Redesigning an antibody Fv against a HicA family toxin

The target is an addiction module toxin of the HicA family: MKVKQFIQKLRKVGVEIVEGRGKGGHVLAKYNGKQTTIPIHGDADMGNIFLKKICKQLGIKFEDI

The starting Fv, with heavy and light chains each numbered sequentially: VH: QVQLVQSGAEVKKPGSSVKVSCKASGGTLSTPMVSWVRQAPGQGLEWMGWILENIGYANYAQKFQGRVIITADESSNTAYMELNSLKSEDTAVYYCAKEPFGSGEEEYPDLRDAFAIWGQGTMVTVSS VL: DIVLTQTPLSLPVSLGDQASISCRSSQSLLLSDGTNGLHWYLQKPGQSPKLLIYKASNRASGVPDRFSGSGSGTDFTLKISRVEAEDLGVYFCSQVASDFRTTFGAGTKLELK

Computed backbone of the complex, before any changes:
């Protein structure tokens, strides 16, 4: 799953996605007082281990995405 | 702007290990990715791997898989590269590098994936 | 992995010459947003590399307009309209893959005849 597709799924489960003015290929994801930064340049596809670690940082089950 | 300051030069024997540090200073921005690049004397640039400091997730070039460990301490804004089982061929300058990450007030719209910020380099010499 | 091939490996010039350096990629570097993920760096003797051109054609801050980048897909060119002494050094092209793995070209040494 490409990172951009994953971000869309995060939005659907209530994750706030914040883009900085710099747009340097990263976004800030916020959920229930937790946050993490996600690289999103163009065609980023970093595999499921990466996506699962993002979910863990946000307190979300990857299976629920 | 963020500056990257690396640990000092090292002289090592074959079979030993080296750990180079890279501290980000002059900014409070979360810059999620640090890459490590080396350059042997008179040679080109060779990418070794990256780390996402915020989640502690690293990815390595195949050539270094099993010998390199890249870590980070987000609380101190410091990344580390450890290279094990050193050989004379590992004699090189080791750089850390980052893409820029704007504060929301600055405009860096298209520097994605470019290494705009480099450490000063750390010479590691491996000799008998 | 993506391979970047730079030509020439050594480029002797006189000051004031126009210089042209090629970088060819084994795979297309065209991204889904229509930009090309190819960057150019200059490394002067004894210094860290410095970003010169990003996304094929955009000059980094403080880079003189005598530097220009062009190309798309697999073939890219860096041109210097009038070489100055401070332009001497080694030029590297680079690309970053979708998993942020990076590849560099072998470098082109720009040096005086």
């Amino acid at each position: 799953m490409k990172v951009k597709q994953f971000i869309q799924k995060l939005r659907k489960v209530g994750v706030e996605i914040v883009e900085g003015r710099g747009k340097g290929g990263h976004v800030l994801a916020k959920y229930n007082g937790k946050q993490t930064t996600i690289p999103i340049h163009g065609d980023a596809d970093m595999g499921n281990i990466f996506l699962k670690k993002i979910c863990k940082q946000l307190g979300i089950k990857f299976e629920d995405i | 702007q963020v500056q990257l300051v690396q640990s000092g030069a090292e002289v090592k024997k074959p079979g030993s290990s080296v750990k180079v540090s890279c501290k980000a200073s002059g900014g409070t921005l979360s810059t999620p990715m640090v890459s490590w690049v080396r350059q042997a004397p008179g040679q080109g640039l060779e990418w070794m791997g990256w780390i996402l400091e915020n989640i502690g997730y690293a990815n390595y070039a195949q050539k270094f898989q099993g010998r390199v460990i890249i870590t980070a301490d987000e609380s101190s804004n410091t990344a580390y590269m450890e290279l094990n089982s050193l050989k004379s061929e590992d004699t090189a300058v080791y750089y850390c590098a980052k893409e820029p990450f704007g504060s929301g007030e600055e405009e860096y719209p298209d520097l994605r994936d470019a290494f705009a910020i480099w450490g000063q380099g750390t010479m590691v010499t491996v000799s008998s | 992995d993506i391979v970047l091939t730079q030509t020439p490996l050594s480029l002797p010039v006189s000051l004031g010459d126009q210089a042209s350096i090629s970088c060819r990629s084994s795979q297309s570097l065209l991204l889904s947003d229509g930009t090309n993920g190819l960057h150019w760096y200059l490394q002067k003797p004894g210094q860290s590399p410095k970003l010169l051109i990003y996304k094929a054609s955009n000059r980094a801050s403080g880079v003189p307009d005598r530097f220009s980048g062009s190309g798309s897909g697999t073939d890219f060119t860096l041109k210097i309209s009038r070489v100055e002494a401070e332009d001497l050094g080694v030029y590297f092209c680079s690309q970053v893959a979708s998993d942020f793995r990076t590849t560099f070209g072998a470098g082109t040494k720009l040096e005086l005849k």

All structures here are models, and every effect on binding is computed rather than measured.

The first mutant is heavy p.Asn54Thr, in CDR-H2, where the asparagine hydrogen-bonds to target Thr36 and the backbone of Thr37, and through its own backbone to Gln57. Predicted binding is about the same, so the starting design stays. Threonine bonds to Thr36 and rests against it, which may offset losing the other two bonds.

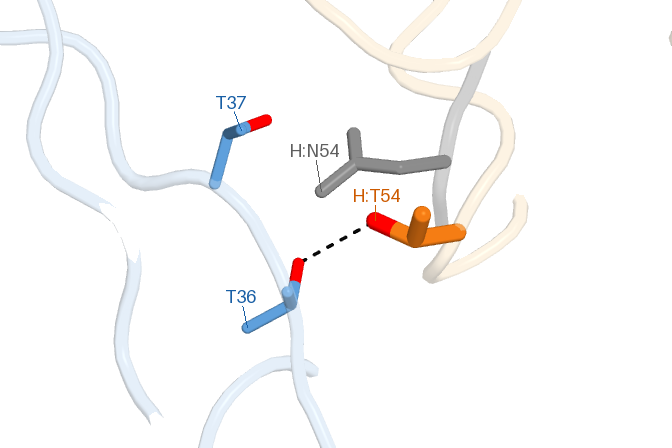
Heavy p.Asn54Thr beside target Thr36 and Thr37, with the old side chain gray, the new one orange and target residues blue. Only one of the repeated predictions is pictured each time, with dashes for its possible hydrogen bonds; the text goes by what most predictions agree on, which may be fewer bonds.

Heavy p.Gly104Glu changes a CDR-H3 glycine that only grazes target Arg21. This mutant performs on a par with the start in silico and is set aside. The glutamate finds no lasting partner, so its charge probably contributes little here.

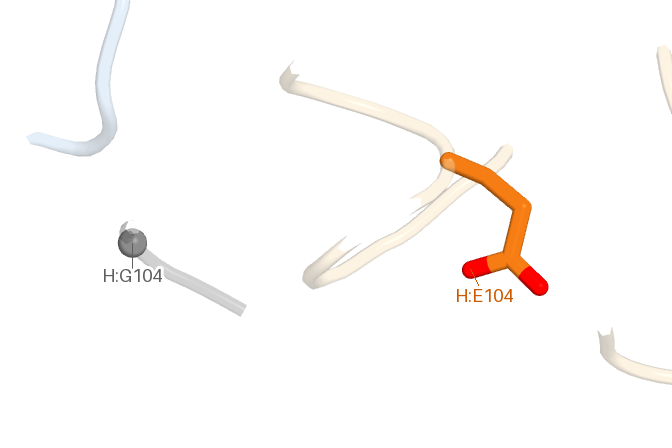
Heavy p.Gly104Glu, with the old binder laid onto the new pose and no target residue close enough to draw.

Next comes heavy p.Leu52Lys, at a CDR-H2 leucine lying against target Pro39 and Phe50. The mutant is a poorer predicted binder and is dropped. It cannot be placed reliably on the target, but burying a charge against two nonpolar side chains is a plausible cost.

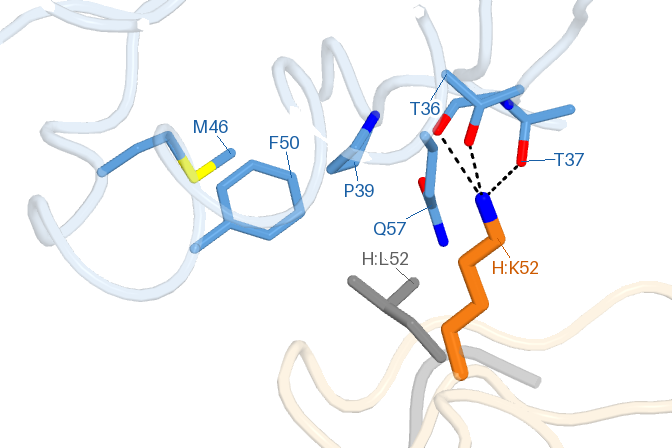
Heavy p.Leu52Lys near target Thr37, Pro39 and Phe50.

Heavy p.Pro32Ser + p.Leu52His + p.Arg112Gly alters all three heavy loops. Pro32 sits against target His26 and Thr37, Leu52 against Pro39 and Phe50, and Arg112 against Gly24 and Gly25. The mutant outperforms the start in silico by a wide margin and becomes the best design so far. His52 keeps the Phe50 contact and hydrogen-bonds to both the side chain and backbone of target Thr37, while Ser32 and Gly112 make only glancing contact. Heavy Met33 now reaches target Pro39, and heavy Trp50 reaches Phe50. Histidine seems well suited to a spot where a polar strand meets a nonpolar patch, though the three swaps must share the credit.

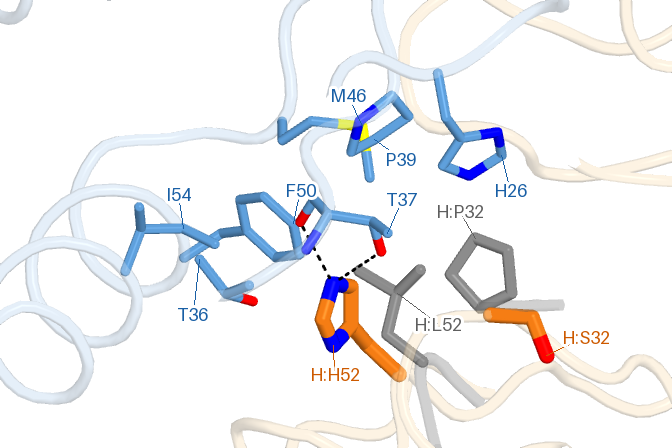
Heavy p.Leu52His and p.Pro32Ser, with target His26, Thr37, Pro39 and Phe50.

On that background, heavy p.His52Phe + p.Asn54Thr replaces the histidine bonded to target Thr37 and the asparagine bonded to Thr36. The result is a much poorer predicted binder, and neither swap is kept. Both new residues still touch the target, but the hydrogen bonds at both positions are gone, as are those from light Ser32 to target Asp43. Since Thr54 was tolerated earlier, I suspect the phenylalanine, which offers a ring with nothing to satisfy Thr37, though it was not tried alone.

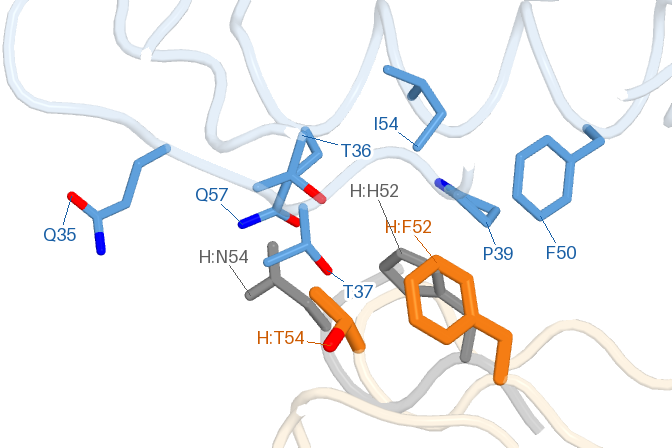
Heavy p.His52Phe + p.Asn54Thr, with target Thr36, Thr37, Pro39 and Phe50.

Heavy p.Asp113Gly removes a CDR-H3 side chain that leans on target His41. This is a better predicted binder, and it takes over as the best design so far. The glycine just brushes His41, while heavy Asp110 gains contact with target Gly25. Losing the side chain may let the loop settle closer.

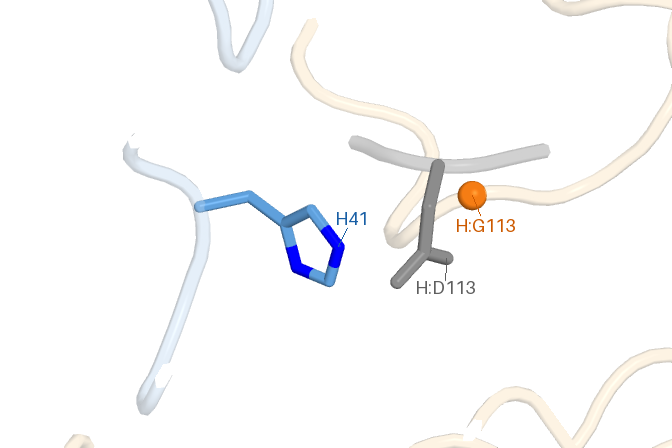
Heavy p.Asp113Gly beside target His41.

The next mutant combines heavy p.Glu99Gln with light p.Ser32Phe + p.Asp99Trp. Heavy Glu99 skims target His26, light Ser32 makes two hydrogen bonds to Asp43, and light Asp99 skims Asp45 and Met46. It underperforms badly in silico and is discarded. No dependable pose emerges, so the blame cannot be divided, although phenylalanine cannot supply the serine's hydroxyl and two large rings may crowd this edge.

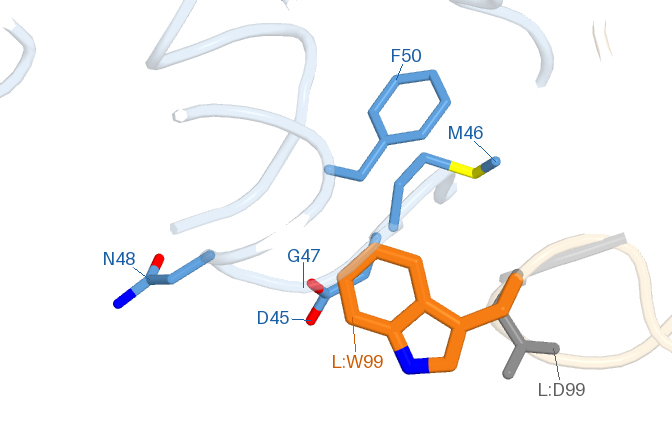
Light p.Asp99Trp laid onto the earlier design's pose, near target Asp45, Met46 and Phe50.

Heavy p.Asn54Thr + p.Gly104Glu brings two earlier swaps together. In the best design so far, Asn54 hydrogen-bonds to target Thr36 and Thr37, and Gly104 grazes Lys23. The pair outperforms that design in silico, and both are carried forward. Thr54 nestles against target Thr36 and Gln57, while Glu104 lies loosely by Val18, Arg21 and Lys23. The nearby positive charges may help, but the contacts do not really explain the gain. Each swap was neutral in the starting design, so either the pairing or the changed background matters.

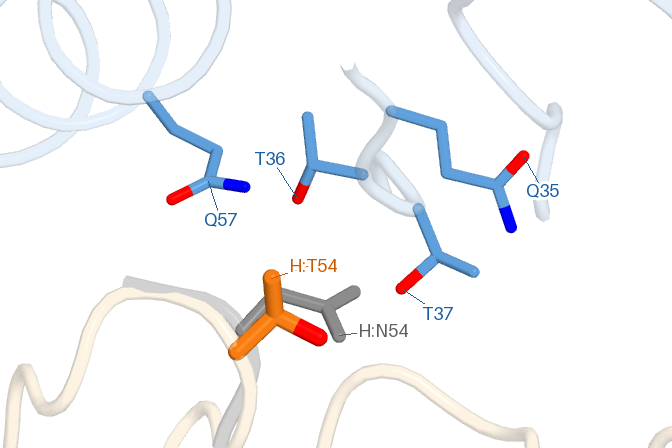
Heavy p.Asn54Thr among target Gln35, Thr36, Thr37 and Gln57.

Heavy p.Phe101Gly takes away a CDR-H3 ring that covers target Lys23, His26 and Thr37. Alone, this swap gives a poorer predicted binder and is not adopted. The glycine scarcely reaches target Gly22. Heavy Ser30 picks up a backbone bond to Thr37, and heavy Ser32 and Met33 meet His26, but these apparently do not make up for the ring.

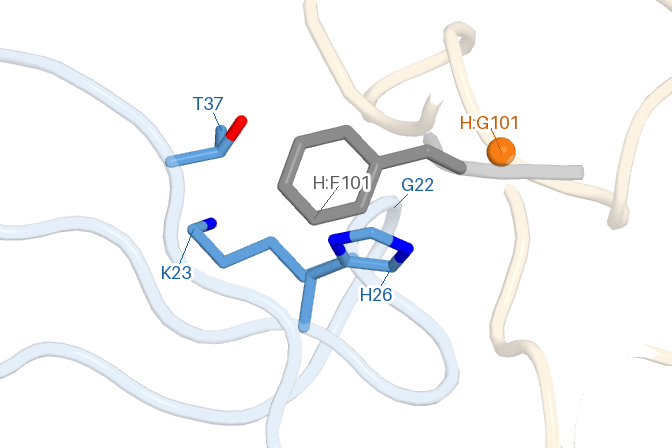
Heavy p.Phe101Gly, with target Gly22, Lys23, His26 and Thr37.

Light p.Ser32Tyr changes the CDR-L1 serine that holds target Asp43 through both backbone and side chain. The mutant underperforms in silico, so serine stays. Only the backbone bond survives, presumably because tyrosine carries its hydroxyl too far out to reach the same carboxylate.

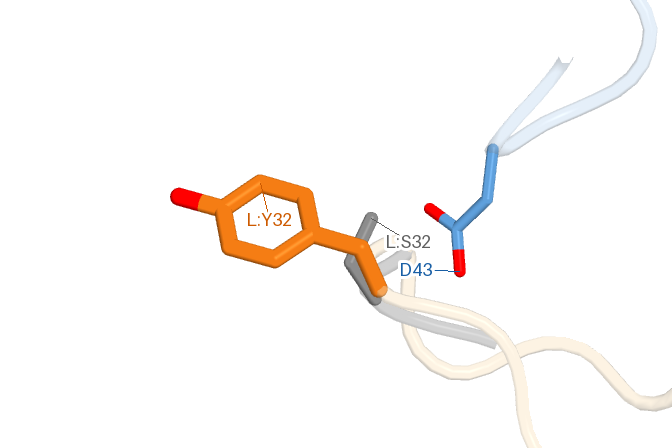
Light p.Ser32Tyr beside target Asp43.

In heavy p.Ile55Leu + p.Phe101Leu, the outgoing isoleucine lies along the target helix at Phe50, Lys53, Ile54 and Gln57, and the phenylalanine covers Lys23, His26 and Thr37. Conservative as the swaps look, this is a far poorer predicted binder and is rejected. Leu55 touches the same four residues, while Leu101 loses Thr37. Hydrogen bonds from heavy Glu99 to target His26 and from the light Ser32 backbone to Asp43 also disappear. A subtly worse fit at either position could be responsible.

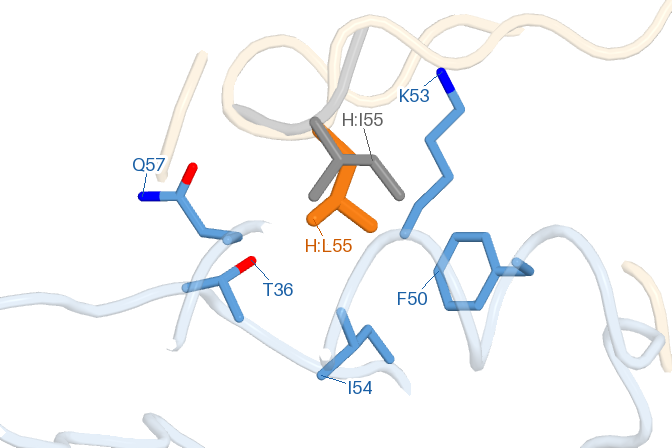
Heavy p.Ile55Leu against target Phe50, Lys53, Ile54 and Gln57.

Heavy p.Tyr57Pro + p.Tyr108Phe replaces two tyrosines. The CDR-H2 one rests on target Ile49, Phe50 and Lys53, and the CDR-H3 one touches Gly22 and shares a backbone hydrogen bond with Gly24. In silico the mutant underperforms heavily, leaving the best design so far unchanged. Its pose is uncertain. Proline is the likelier culprit, since it removes a broad ring from the helix and constrains the backbone, but the swaps were not separated.

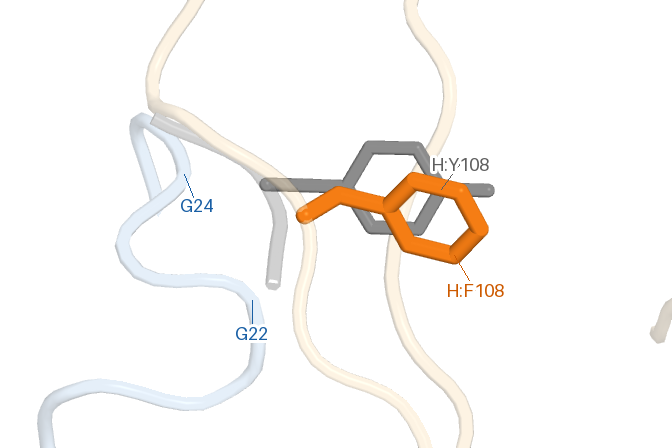
Heavy p.Tyr108Phe near target Gly22 and Gly24.

Heavy p.Phe101Gly + p.Gly102Trp moves the aromatic ring one place along CDR-H3. Phe101 covers target Lys23, His26 and Thr37, while Gly102 makes a backbone bond to Gly22. This mutant is a better predicted binder and becomes the best design so far. Trp102 spreads over target Val18, Glu19, Gly20, His26, Val27 and Leu28, and hydrogen-bonds to the Val18 backbone. Heavy Ser103 gains a backbone bond to target Arg21, although heavy Glu106 and Tyr108 let go of Gly22. Because Gly101 alone was harmful in the same background, the gain points to the tryptophan, whose flat indole can cover two strands while donating a hydrogen bond. The glycine may give it room.

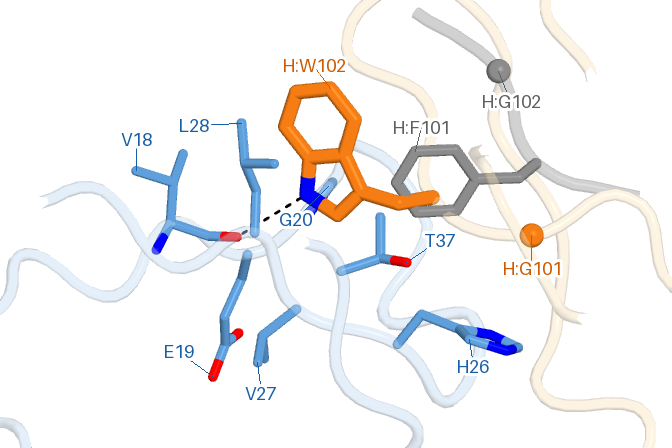
Heavy p.Phe101Gly + p.Gly102Trp by target Val18, Glu19, Gly20, His26, Val27 and Leu28, with the old binder laid onto the new pose.

Heavy p.His52Arg + p.Ile55His returns to CDR-H2, where His52 bonds to the target Thr37 backbone and touches Phe50, and Ile55 lies along the helix. A much poorer predicted binder results, and it is dropped. With no trustworthy pose, I can only infer that a long cation and a polar ring suit the surface around target Phe50 badly, which would agree with the earlier lysine at heavy 52.

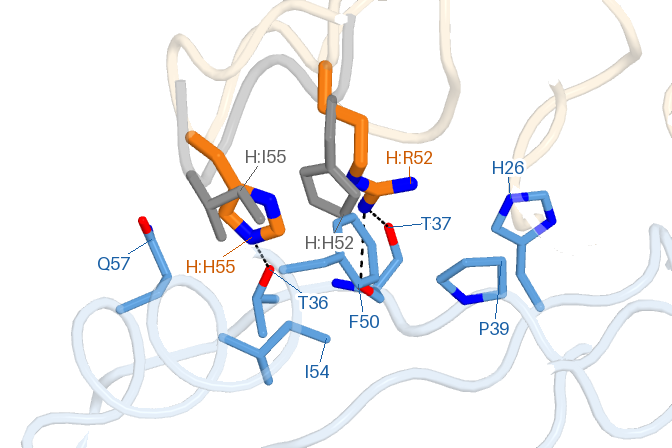
Heavy p.His52Arg + p.Ile55His, with target Thr37, Pro39, Phe50 and Ile54.

Another mutant carries heavy p.Thr54Gln + p.Trp102Leu + p.Pro109Tyr. Thr54 touches target Thr36 and Gln57, Trp102 covers the strands around Val18 and His26, and Pro109 grazes Gly24. It underperforms in silico and is not kept. Gln54 gains hydrogen bonds to target Thr37, and Tyr109 makes only faint contacts. Leu102 retains just Leu28, and the bond from heavy Ser103 to target Arg21 is lost. The shrunken footprint at heavy 102 probably outweighs the new bonds, though all three swaps may contribute.

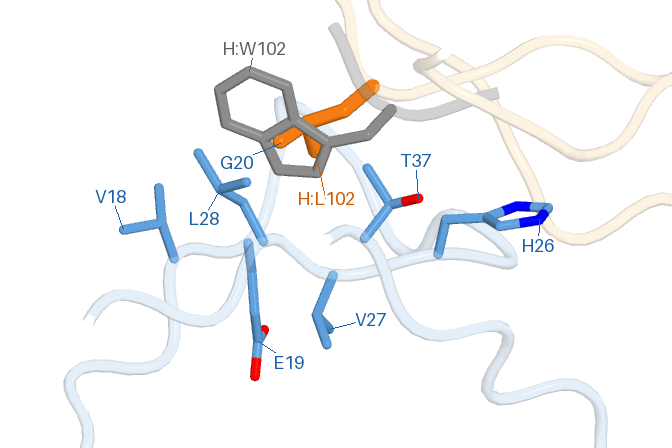
Heavy p.Trp102Leu, with target Val18, His26, Val27 and Leu28.

Heavy p.Ser32Ile enlarges a CDR-H1 residue that now sits against target His26. The mutant is a poorer predicted binder, so the serine remains. Isoleucine loses His26 and hardly meets Thr37, suggesting that a bulky branched side chain fits this space less well.

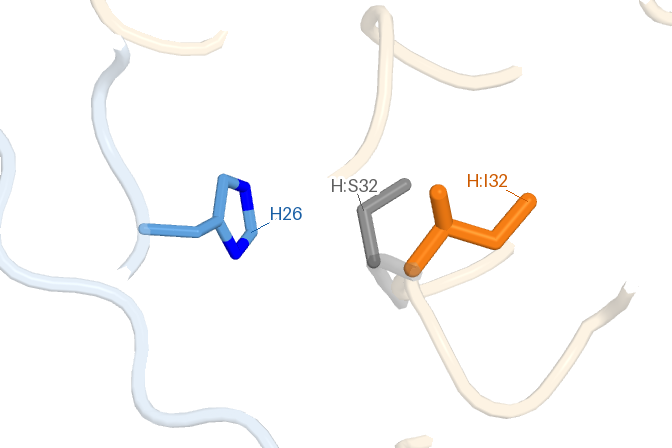
Heavy p.Ser32Ile near target His26.

The best design overall is a far better predicted binder than the start, with a confidently modelled interface. It leaves the light chain unchanged and carries heavy p.Pro32Ser + p.Leu52His + p.Asn54Thr + p.Phe101Gly + p.Gly102Trp + p.Gly104Glu + p.Arg112Gly + p.Asp113Gly: VH: QVQLVQSGAEVKKPGSSVKVSCKASGGTLSTSMVSWVRQAPGQGLEWMGWIHETIGYANYAQKFQGRVIITADESSNTAYMELNSLKSEDTAVYYCAKEPGWSEEEEYPDLGGAFAIWGQGTMVTVSS VL: DIVLTQTPLSLPVSLGDQASISCRSSQSLLLSDGTNGLHWYLQKPGQSPKLLIYKASNRASGVPDRFSGSGSGTDFTLKISRVEAEDLGVYFCSQVASDFRTTFGAGTKLELK

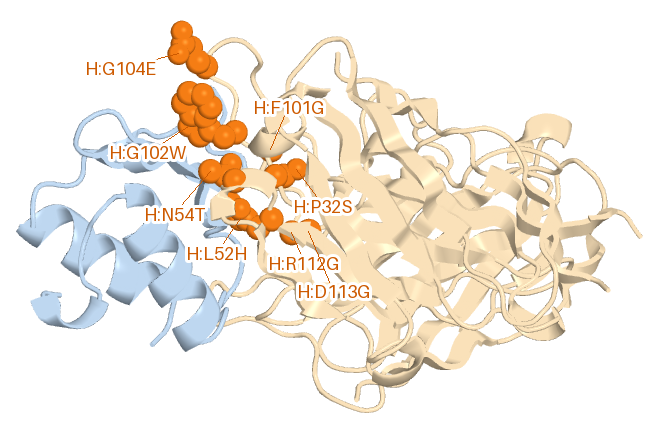
The whole final complex, with the target pale blue, the binder pale orange and the side chains that differ from the start as orange spheres.

The predictions favor a binder that covers two largely nonpolar patches on this target and satisfies the polar groups beside them. Around target Phe50, that means heavy Trp50, Ile55 and Tyr57, with a histidine at heavy 52 that can both touch the ring and hydrogen-bond to Thr37. Over target Val18, His26 and Leu28, it means a large aromatic, best supplied here by heavy Trp102 next to Gly101. Heavy Glu99 bonds to target His26, light Phe100 covers Pro39, His41 and Met46, and light Ser32 offers Asp43 a short-reach hydroxyl.

Elsewhere the models prefer small residues, with serine at heavy 32 and glycines at heavy 112 and 113 near target Gly25 and His41. They disfavor long positive side chains at heavy 52, bulk at position 32 of either chain, and removing the ring at heavy 101 without supplying another. Mutants that altered heavy Ile55 or Tyr57 also fared badly, always alongside another swap, so those residues are safest left in place.